Scientist: The target is a Staphylococcus metal-dependent hydrolase: MQQSDVISAAKKYMESIHQNDYTGHDIAHVYRVTALAKSIAENEGVNDTLVIELACLLHDTVDEKVVDANKQYVELKSFLSSLSLSTEDQEHILFIINNMSYRNGKNDHVTLSLEGQIVRDADRLDAIGAIGVCTNISICRTLW

The starting nanobody, numbered sequentially: EVQLVESGGGLVQAGGSLRLSCVASGISLRGKAMAWYRQPPGNERDWVATILDVGTFEADSVKGRFTVSRDNAKNTLYLQMNSLEPEDTATYYCWDVDDDIWGQGTLVTVSS

The predicted pose of the binder on its target:
Amino acid sequence: MQQSDVISAAKKYMESIHQNDYTGHDIAHVYRVTALAKSIAENEGVNDTLVIELACLLHDTVDEKVVDANKQYVELKSFLSSLSLSTEDQEHILFIINNMSYRNGKNDHVTLSLEGQIVRDADRLDAIGAIGVCTNISICRTLW
Amino acid sequence: EVQLVESGGGLVQAGGSLRLSCVASGISLRGKAMAWYRQPPGNERDWVATILDVGTFEADSVKGRFTVSRDNAKNTLYLQMNSLEPEDTATYYCWDVDDDIWGQGTLVTVSS
């Protein structure tokens, strides 16, 4: 399975998880984060972006706030194992996804790899960028 | 108790420089996503600059003039503002993006 096939499969998986997002906000966020992370990676001289791209595409496929978060996580692990990825890359992607959350001080003590830092920065920048583009919070919520 | 306190604002002539500080207490700023926003008189808050894990980003209106930085030893976020213009007049706020905590603001007035 070539790298482009792996990325295409991850996009389809992510979109299937968000298939009931009638506004498109969740899918659009994921693609913006992926694009931002690739731009940051280029600026930092990171040439192999597969882990970064997959972590970005998959970071919102498990919602820890829902009752079935464990089921969603098992499904994500199964999906990753179906791809032509090394065990190391699978574990790395999962580590990033599980440890990039910044809510309630969770993960303050966790050291992310450079790839993980790039993914987390892209997610943070999307939140900041949405606010910075809009001069009115009410209007911003309507557009995003 | 987490607090962000901005300082360094004041009156400055166009073309001048100021450095704003945002001192954090109750949290470490190391590795945090931190941002500067500004609210011009009678207007909404606008994004100015952001410092992340690996990079910094600036709004187009301030790029090349403003630089965001962080001193982990002093637990302080900085905004270096050069070549100030009257349009930069605003109350400047620091924001801990990760924790959604805002400072109280510091006023910058740029006279022509």

Colleague: All structures, and all verdicts on binding, are computed rather than measured.

Scientist: The first candidate changes the binder's Leu52 to Ile, Asp98 to Asn and Asp99 to Asn. On the target, Leu52 rests against Asp121, Arg124 and Leu125, Asp98 pairs with Arg124, and Asp99 grazes Tyr102. Is the predicted effect positive, negative or null?

Colleague: Strongly negative. No reliable pose emerges, so contacts cannot explain it, though Ile branches differently and Asn lacks the charge that attracts arginine.

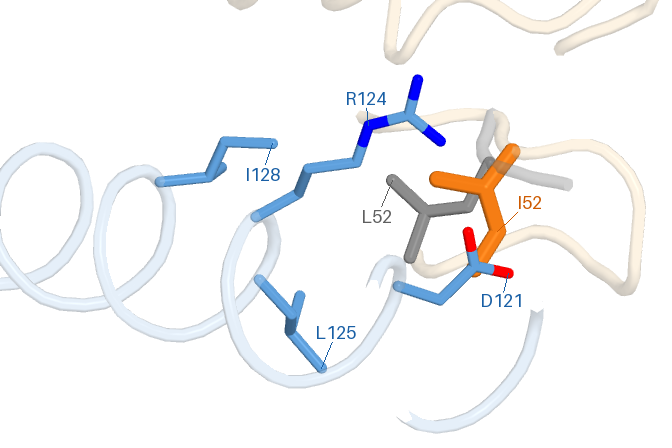
Leu52 to Ile, overlaid on the earlier pose near target Asp121, Arg124 and Leu125, with old side chain gray, new orange and target blue. The close-ups each come from a single predicted structure, whose polar contacts are dashed; some don't hold up in repeat predictions, and the text doesn't count them.

Scientist: Next come Ser28 to Thr, Met34 to Leu and Phe57 to Tyr. Only Phe57 has a steady contact, with target Leu125. Better binder or worse?

Colleague: Better, by prediction, so this becomes the current lead. Tyr57 keeps Leu125 and adds target Ile137, Thr28 skims target Asp108, and Leu34 makes no lasting contact. Wider hydrophobic coverage may help, but no substitution is isolated.

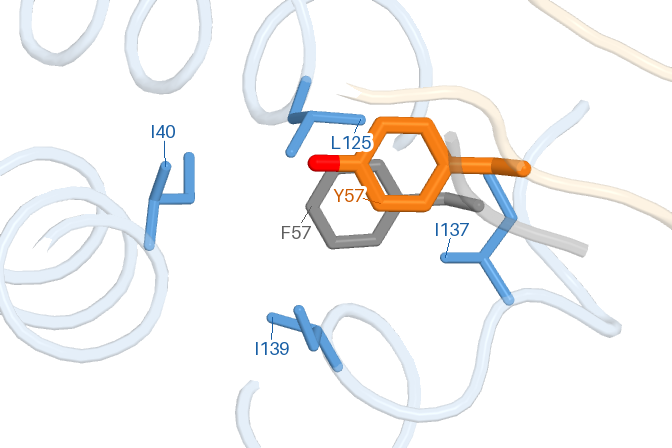
Phe57 to Tyr near target Leu125 and Ile137.

Scientist: Consider Arg30 to Glu, Ala33 to Gly and Glu58 to Tyr. Ala33 lies against target Arg124, while the others brush target Asp108 and Asn136, respectively. Which way does predicted affinity shift?

Colleague: Upward, and all three carry forward. The new residues scarcely touch the target, but binder Tyr37 gains a backbone hydrogen bond with target Ile128 and meets Ile131. Perhaps glycine lets the binder settle more comfortably around Arg124.

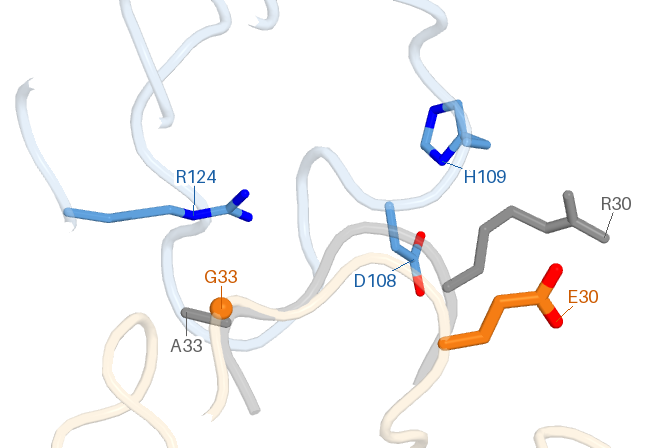
Ala33 to Gly and Arg30 to Glu near target Arg124 and Asp108.

Scientist: Take Gly33 to Ser, Tyr57 to Phe and Asp98 to Gly. On the target, Gly33 grazes Arg124, Tyr57 touches Leu125 and Leu143, and Asp98 contacts Tyr102 and Arg124. Is strength sacrificed?

Colleague: Yes, heavily in the prediction. The pose shifts, Phe57 meets target Ile40 and Leu125, and Ser33 makes only glancing contact. Target Arg124 loses both the Asp98 salt bridge and binder Gly31's backbone hydrogen bond, a plausible cost.

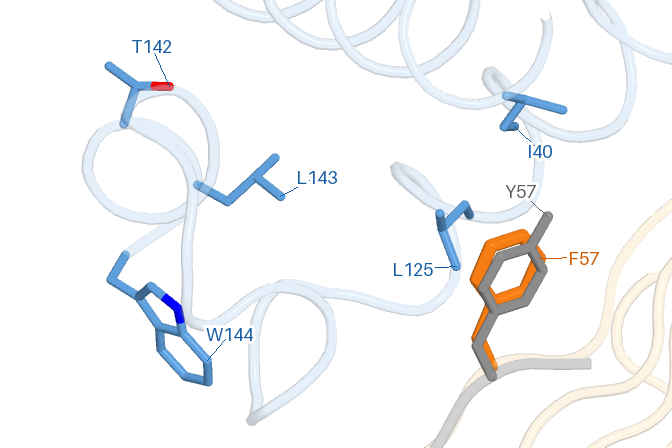
Tyr57 to Phe near target Ile40, Leu125 and Leu143.

Scientist: Now Lys32 to Arg, Asp53 to Asn and Asp99 to Glu. Lys32 touches target Tyr102, Asp53 forms salt bridges with target Arg120 and Arg124, and Asp99 has no steady partner. Is binding predicted to be stronger?

Colleague: No, it appears weaker. Arg32 keeps Tyr102, and Glu99 hydrogen-bonds to the target backbone at Asn104 and Gly105. Neutral Asn53 still hydrogen-bonds to Arg124, but losing two salt bridges probably outweighs the gains.

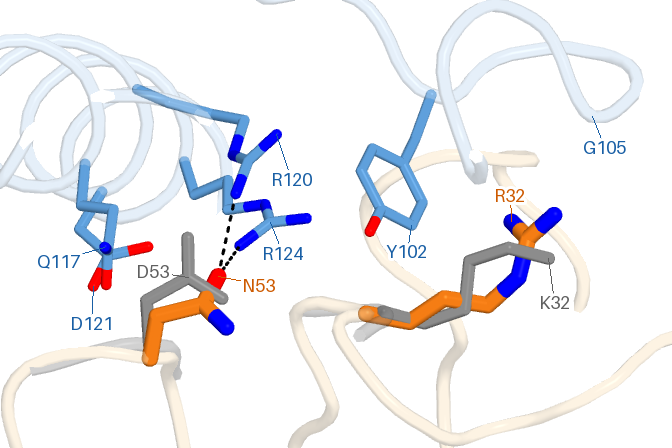
Asp53 to Asn and Lys32 to Arg near target Arg120, Arg124 and Tyr102.

Scientist: Do Gly31 to Val and Asp53 to Phe leave binding unchanged? Gly31's backbone bonds to target Arg124, and Asp53 engages both arginines.

Colleague: No, predicted binding goes down. Val31 retains that bond and reaches target Asp108. Phe53 rests on target Gln117 but cannot pair with arginine, the likelier problem.

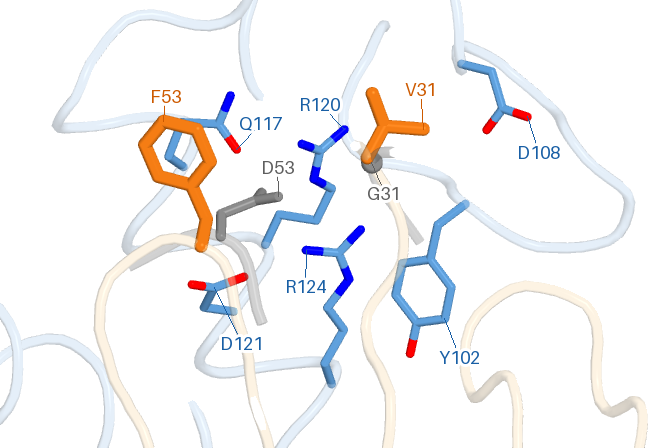
Asp53 to Phe and Gly31 to Val near target Gln117, Arg120, Arg124 and Asp108.

Scientist: What is the effect of Leu52 to Asp, Thr56 to Gly and Asp99 to Val? Only Leu52 has steady contacts, with target Asp121, Arg124 and Leu125.

Colleague: Very negative by prediction, with no dependable pose. One possibility is that Asp52 replaces hydrophobic packing with a charge that target Asp121 repels.

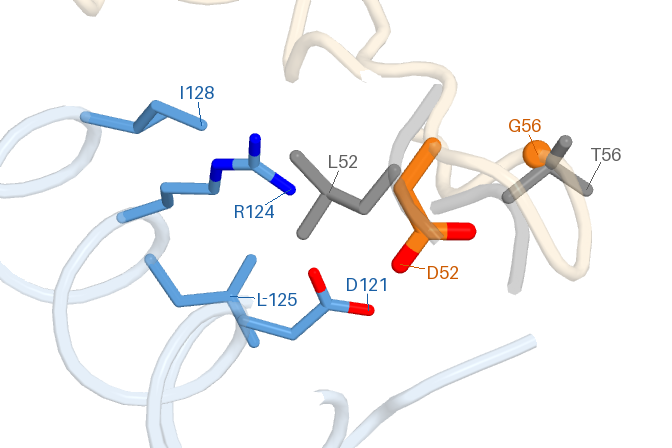
Leu52 to Asp and Thr56 to Gly, overlaid on the earlier pose near target Asp121 and Leu125.

Scientist: Would Asp53 to Tyr and Val97 to Met make a better or worse binder? Asp53 bridges the arginines, and Val97 sits against target Arg124 and Ile128.

Colleague: A worse one, as modelled. Met97 keeps both partners, and Tyr53 lies along target Gln117, Asp121 and Arg124. Packing seems a poor replacement for charge here, even though binder Asp98 picks up Arg120.

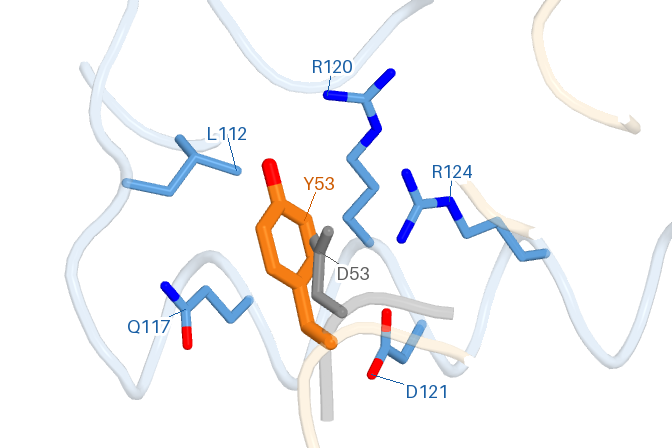
Asp53 to Tyr near target Gln117, Arg120 and Arg124.

Scientist: Where do Val54 to His and Asp99 to Ser send affinity? Val54 nestles among target Ile40, Glu44, Gln117, Ile118 and Asp121, while Asp99 has no stable contact.

Colleague: Predicted affinity rises, making this the current lead. His54 hydrogen-bonds to target Glu44 and Gln117, touches Leu114 and keeps a backbone bond to Asp121. Its ring probably suits this partly polar site, though Ser99, now against target Tyr102, may contribute.

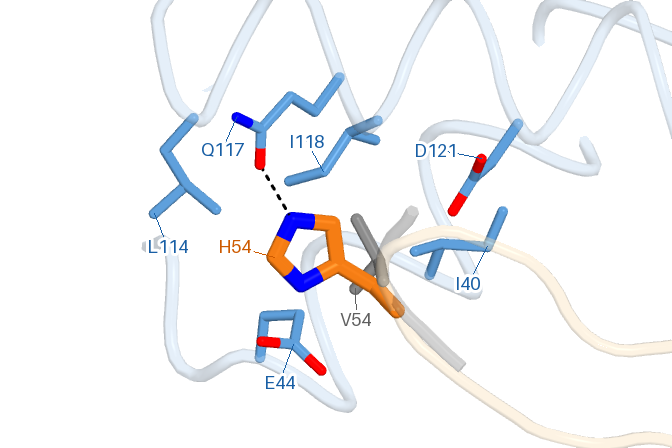
Val54 to His near target Glu44, Leu114 and Gln117.

Scientist: Do Gly33 to Asp and Ala59 to Gln sacrifice strength? The old residues just skim target Arg124 and Asn136, respectively.

Colleague: Yes, the predicted loss is large. Asp33 forms salt bridges with target Arg120 and Arg124, while Gln59 finds no partner. But the pose moves, and binder Gly31 and Lys32 lose their holds. New salt bridges may not repay that displacement.

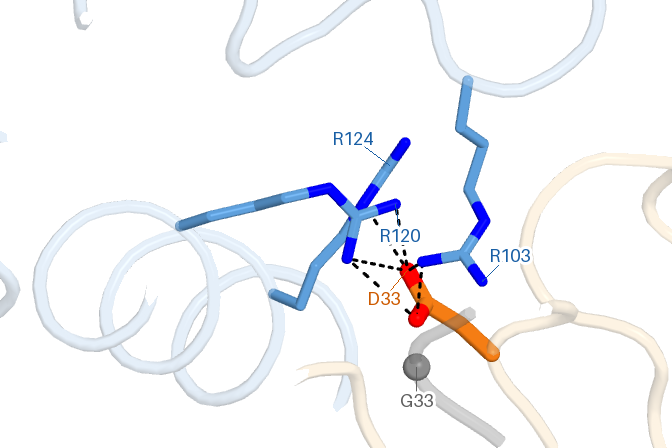
Gly33 to Asp near target Arg120 and Arg124.

Scientist: With Gly33 to Ser, Asp53 to Pro and Ser99 to Asp, is binding predicted to strengthen? Gly33 borders target Arg124, Asp53 holds both arginines, and Ser99 touches target Tyr102.

Colleague: No, it looks far weaker, and no trustworthy pose remains. Proline removes both a charge and a backbone hydrogen-bond donor, which could be responsible.

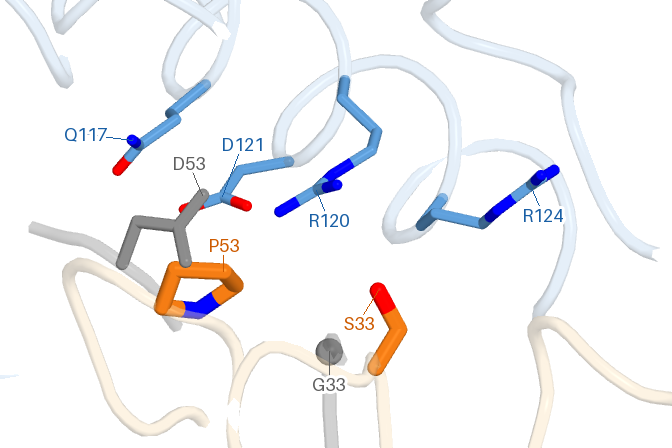
Asp53 to Pro and Gly33 to Ser near target Arg120, Asp121 and Arg124.

Scientist: Is binding unchanged by Gly31 to Tyr, Leu52 to His and His54 to Glu? On the target, Gly31 bonds to Arg124, Leu52 covers Leu125, and His54 bonds to Glu44 and Gln117.

Colleague: No, predicted binding falls sharply, without a credible pose. Glu54 might repel target Glu44, and His52 may fit poorly where leucine packed.

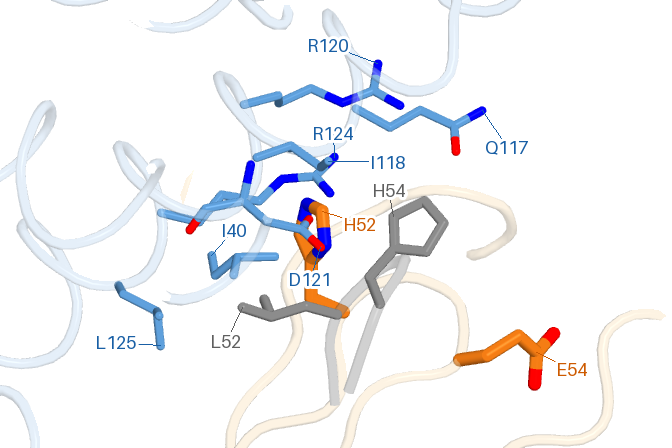
Leu52 to His and His54 to Glu, overlaid on the earlier pose near target Gln117, Asp121 and Leu125.

Scientist: What is the effect of Asp53 to Glu, His54 to Val and Asp98 to Thr? Both aspartates pair with target Arg124, Asp53 also with Arg120, and His54 bonds to target Glu44 and Gln117.

Colleague: Strongly negative, as computed. Glu53 preserves both salt bridges, but Val54 gives up histidine's side-chain hydrogen bonds and Thr98 loses Arg124. Those losses could explain it.

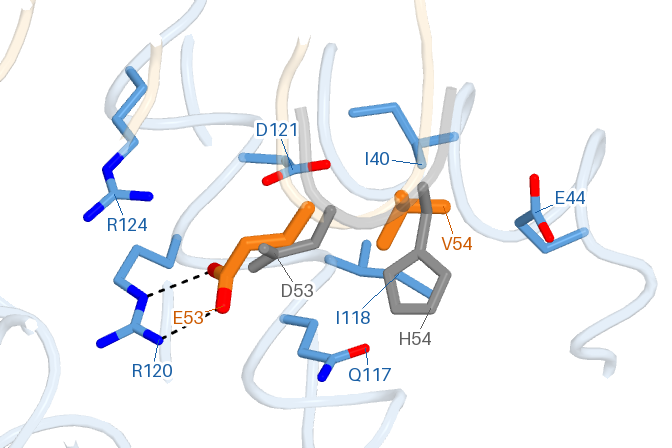
His54 to Val and Asp53 to Glu near target Glu44, Gln117, Arg120 and Arg124.

Scientist: And Gly33 to Ser with Asp53 to Glu and His54 to Val, better or worse? Gly33 grazes target Arg124, and the other two start with those same contacts.

Colleague: Much worse, by prediction. Ser33 hydrogen-bonds to Arg124, but Glu53 pairs only with Arg120, Val54 again lacks histidine's bonds, and binder Gly31 and Val97 lose Arg124. Even serine may disturb the arrangement around that arginine.

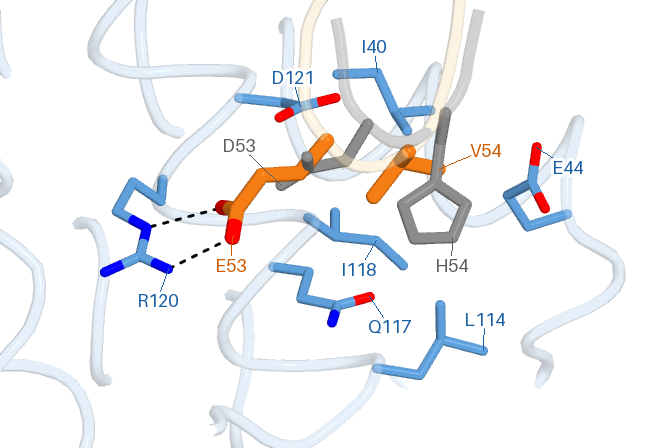
His54 to Val and Asp53 to Glu near target Glu44, Gln117 and Arg120.

Scientist: Which way does affinity move with Gly31 to Arg, Gly33 to Asp and Ser99 to Thr? Both glycines meet target Arg124, and Ser99 touches target Tyr102.

Colleague: Steeply downward, as predicted. Asp33 again pairs with both arginines in a shifted pose. Arg31 loses the backbone bond and only brushes target Asp108, while Thr99 and binder Lys32 leave Tyr102. Displacement again seems the likely cost.

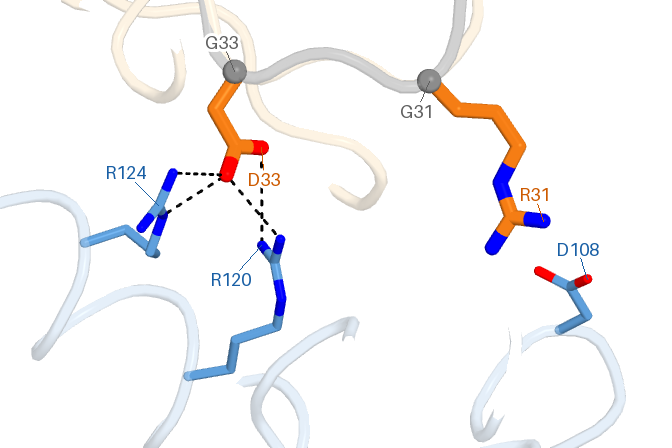
Gly31 to Arg and Gly33 to Asp near target Asp108, Arg120 and Arg124, with the old binder overlaid on the new pose.

Scientist: Which design is best overall?

Colleague: The current lead, predicted to bind far better than the start. It carries Thr28, Glu30, Gly33, Leu34, His54, Tyr57, Tyr58 and Ser99: EVQLVESGGGLVQAGGSLRLSCVASGITLEGKGLAWYRQPPGNERDWVATILDHGTYYADSVKGRFTVSRDNAKNTLYLQMNSLEPEDTATYYCWDVDSDIWGQGTLVTVSS

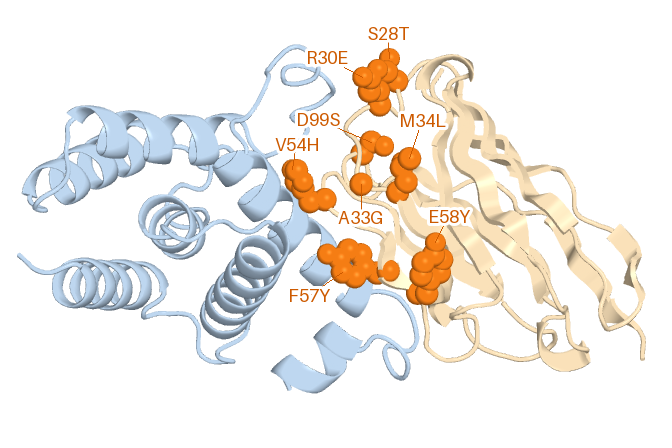
The final complex, with target pale blue, binder pale orange and substituted side chains as orange spheres.

Scientist: So what does this target want from a binder?

Colleague: The predictions favor surrounding target Arg124 with aspartates at binder positions 53 and 98 and Gly31's backbone, with Asp53 also reaching Arg120. They favor tiny Gly33, hydrophobic Leu52 against target Leu125, and hydrogen-bonding His54 toward target Glu44 and Gln117. Binder Tyr37, Trp47, Tyr57, Trp95 and Val97 cover the hydrophobic surface spanning target Leu125, Ile128, Ile131, Ile137 and Ile139, while binder Lys32 and Ser99 meet target Tyr102.

Because substitutions come in groups, individual effects remain inferences. Still, the predictions argue against replacing Leu52, neutralizing either aspartate, or putting Ser or Asp at position 33, even when that creates new bonds.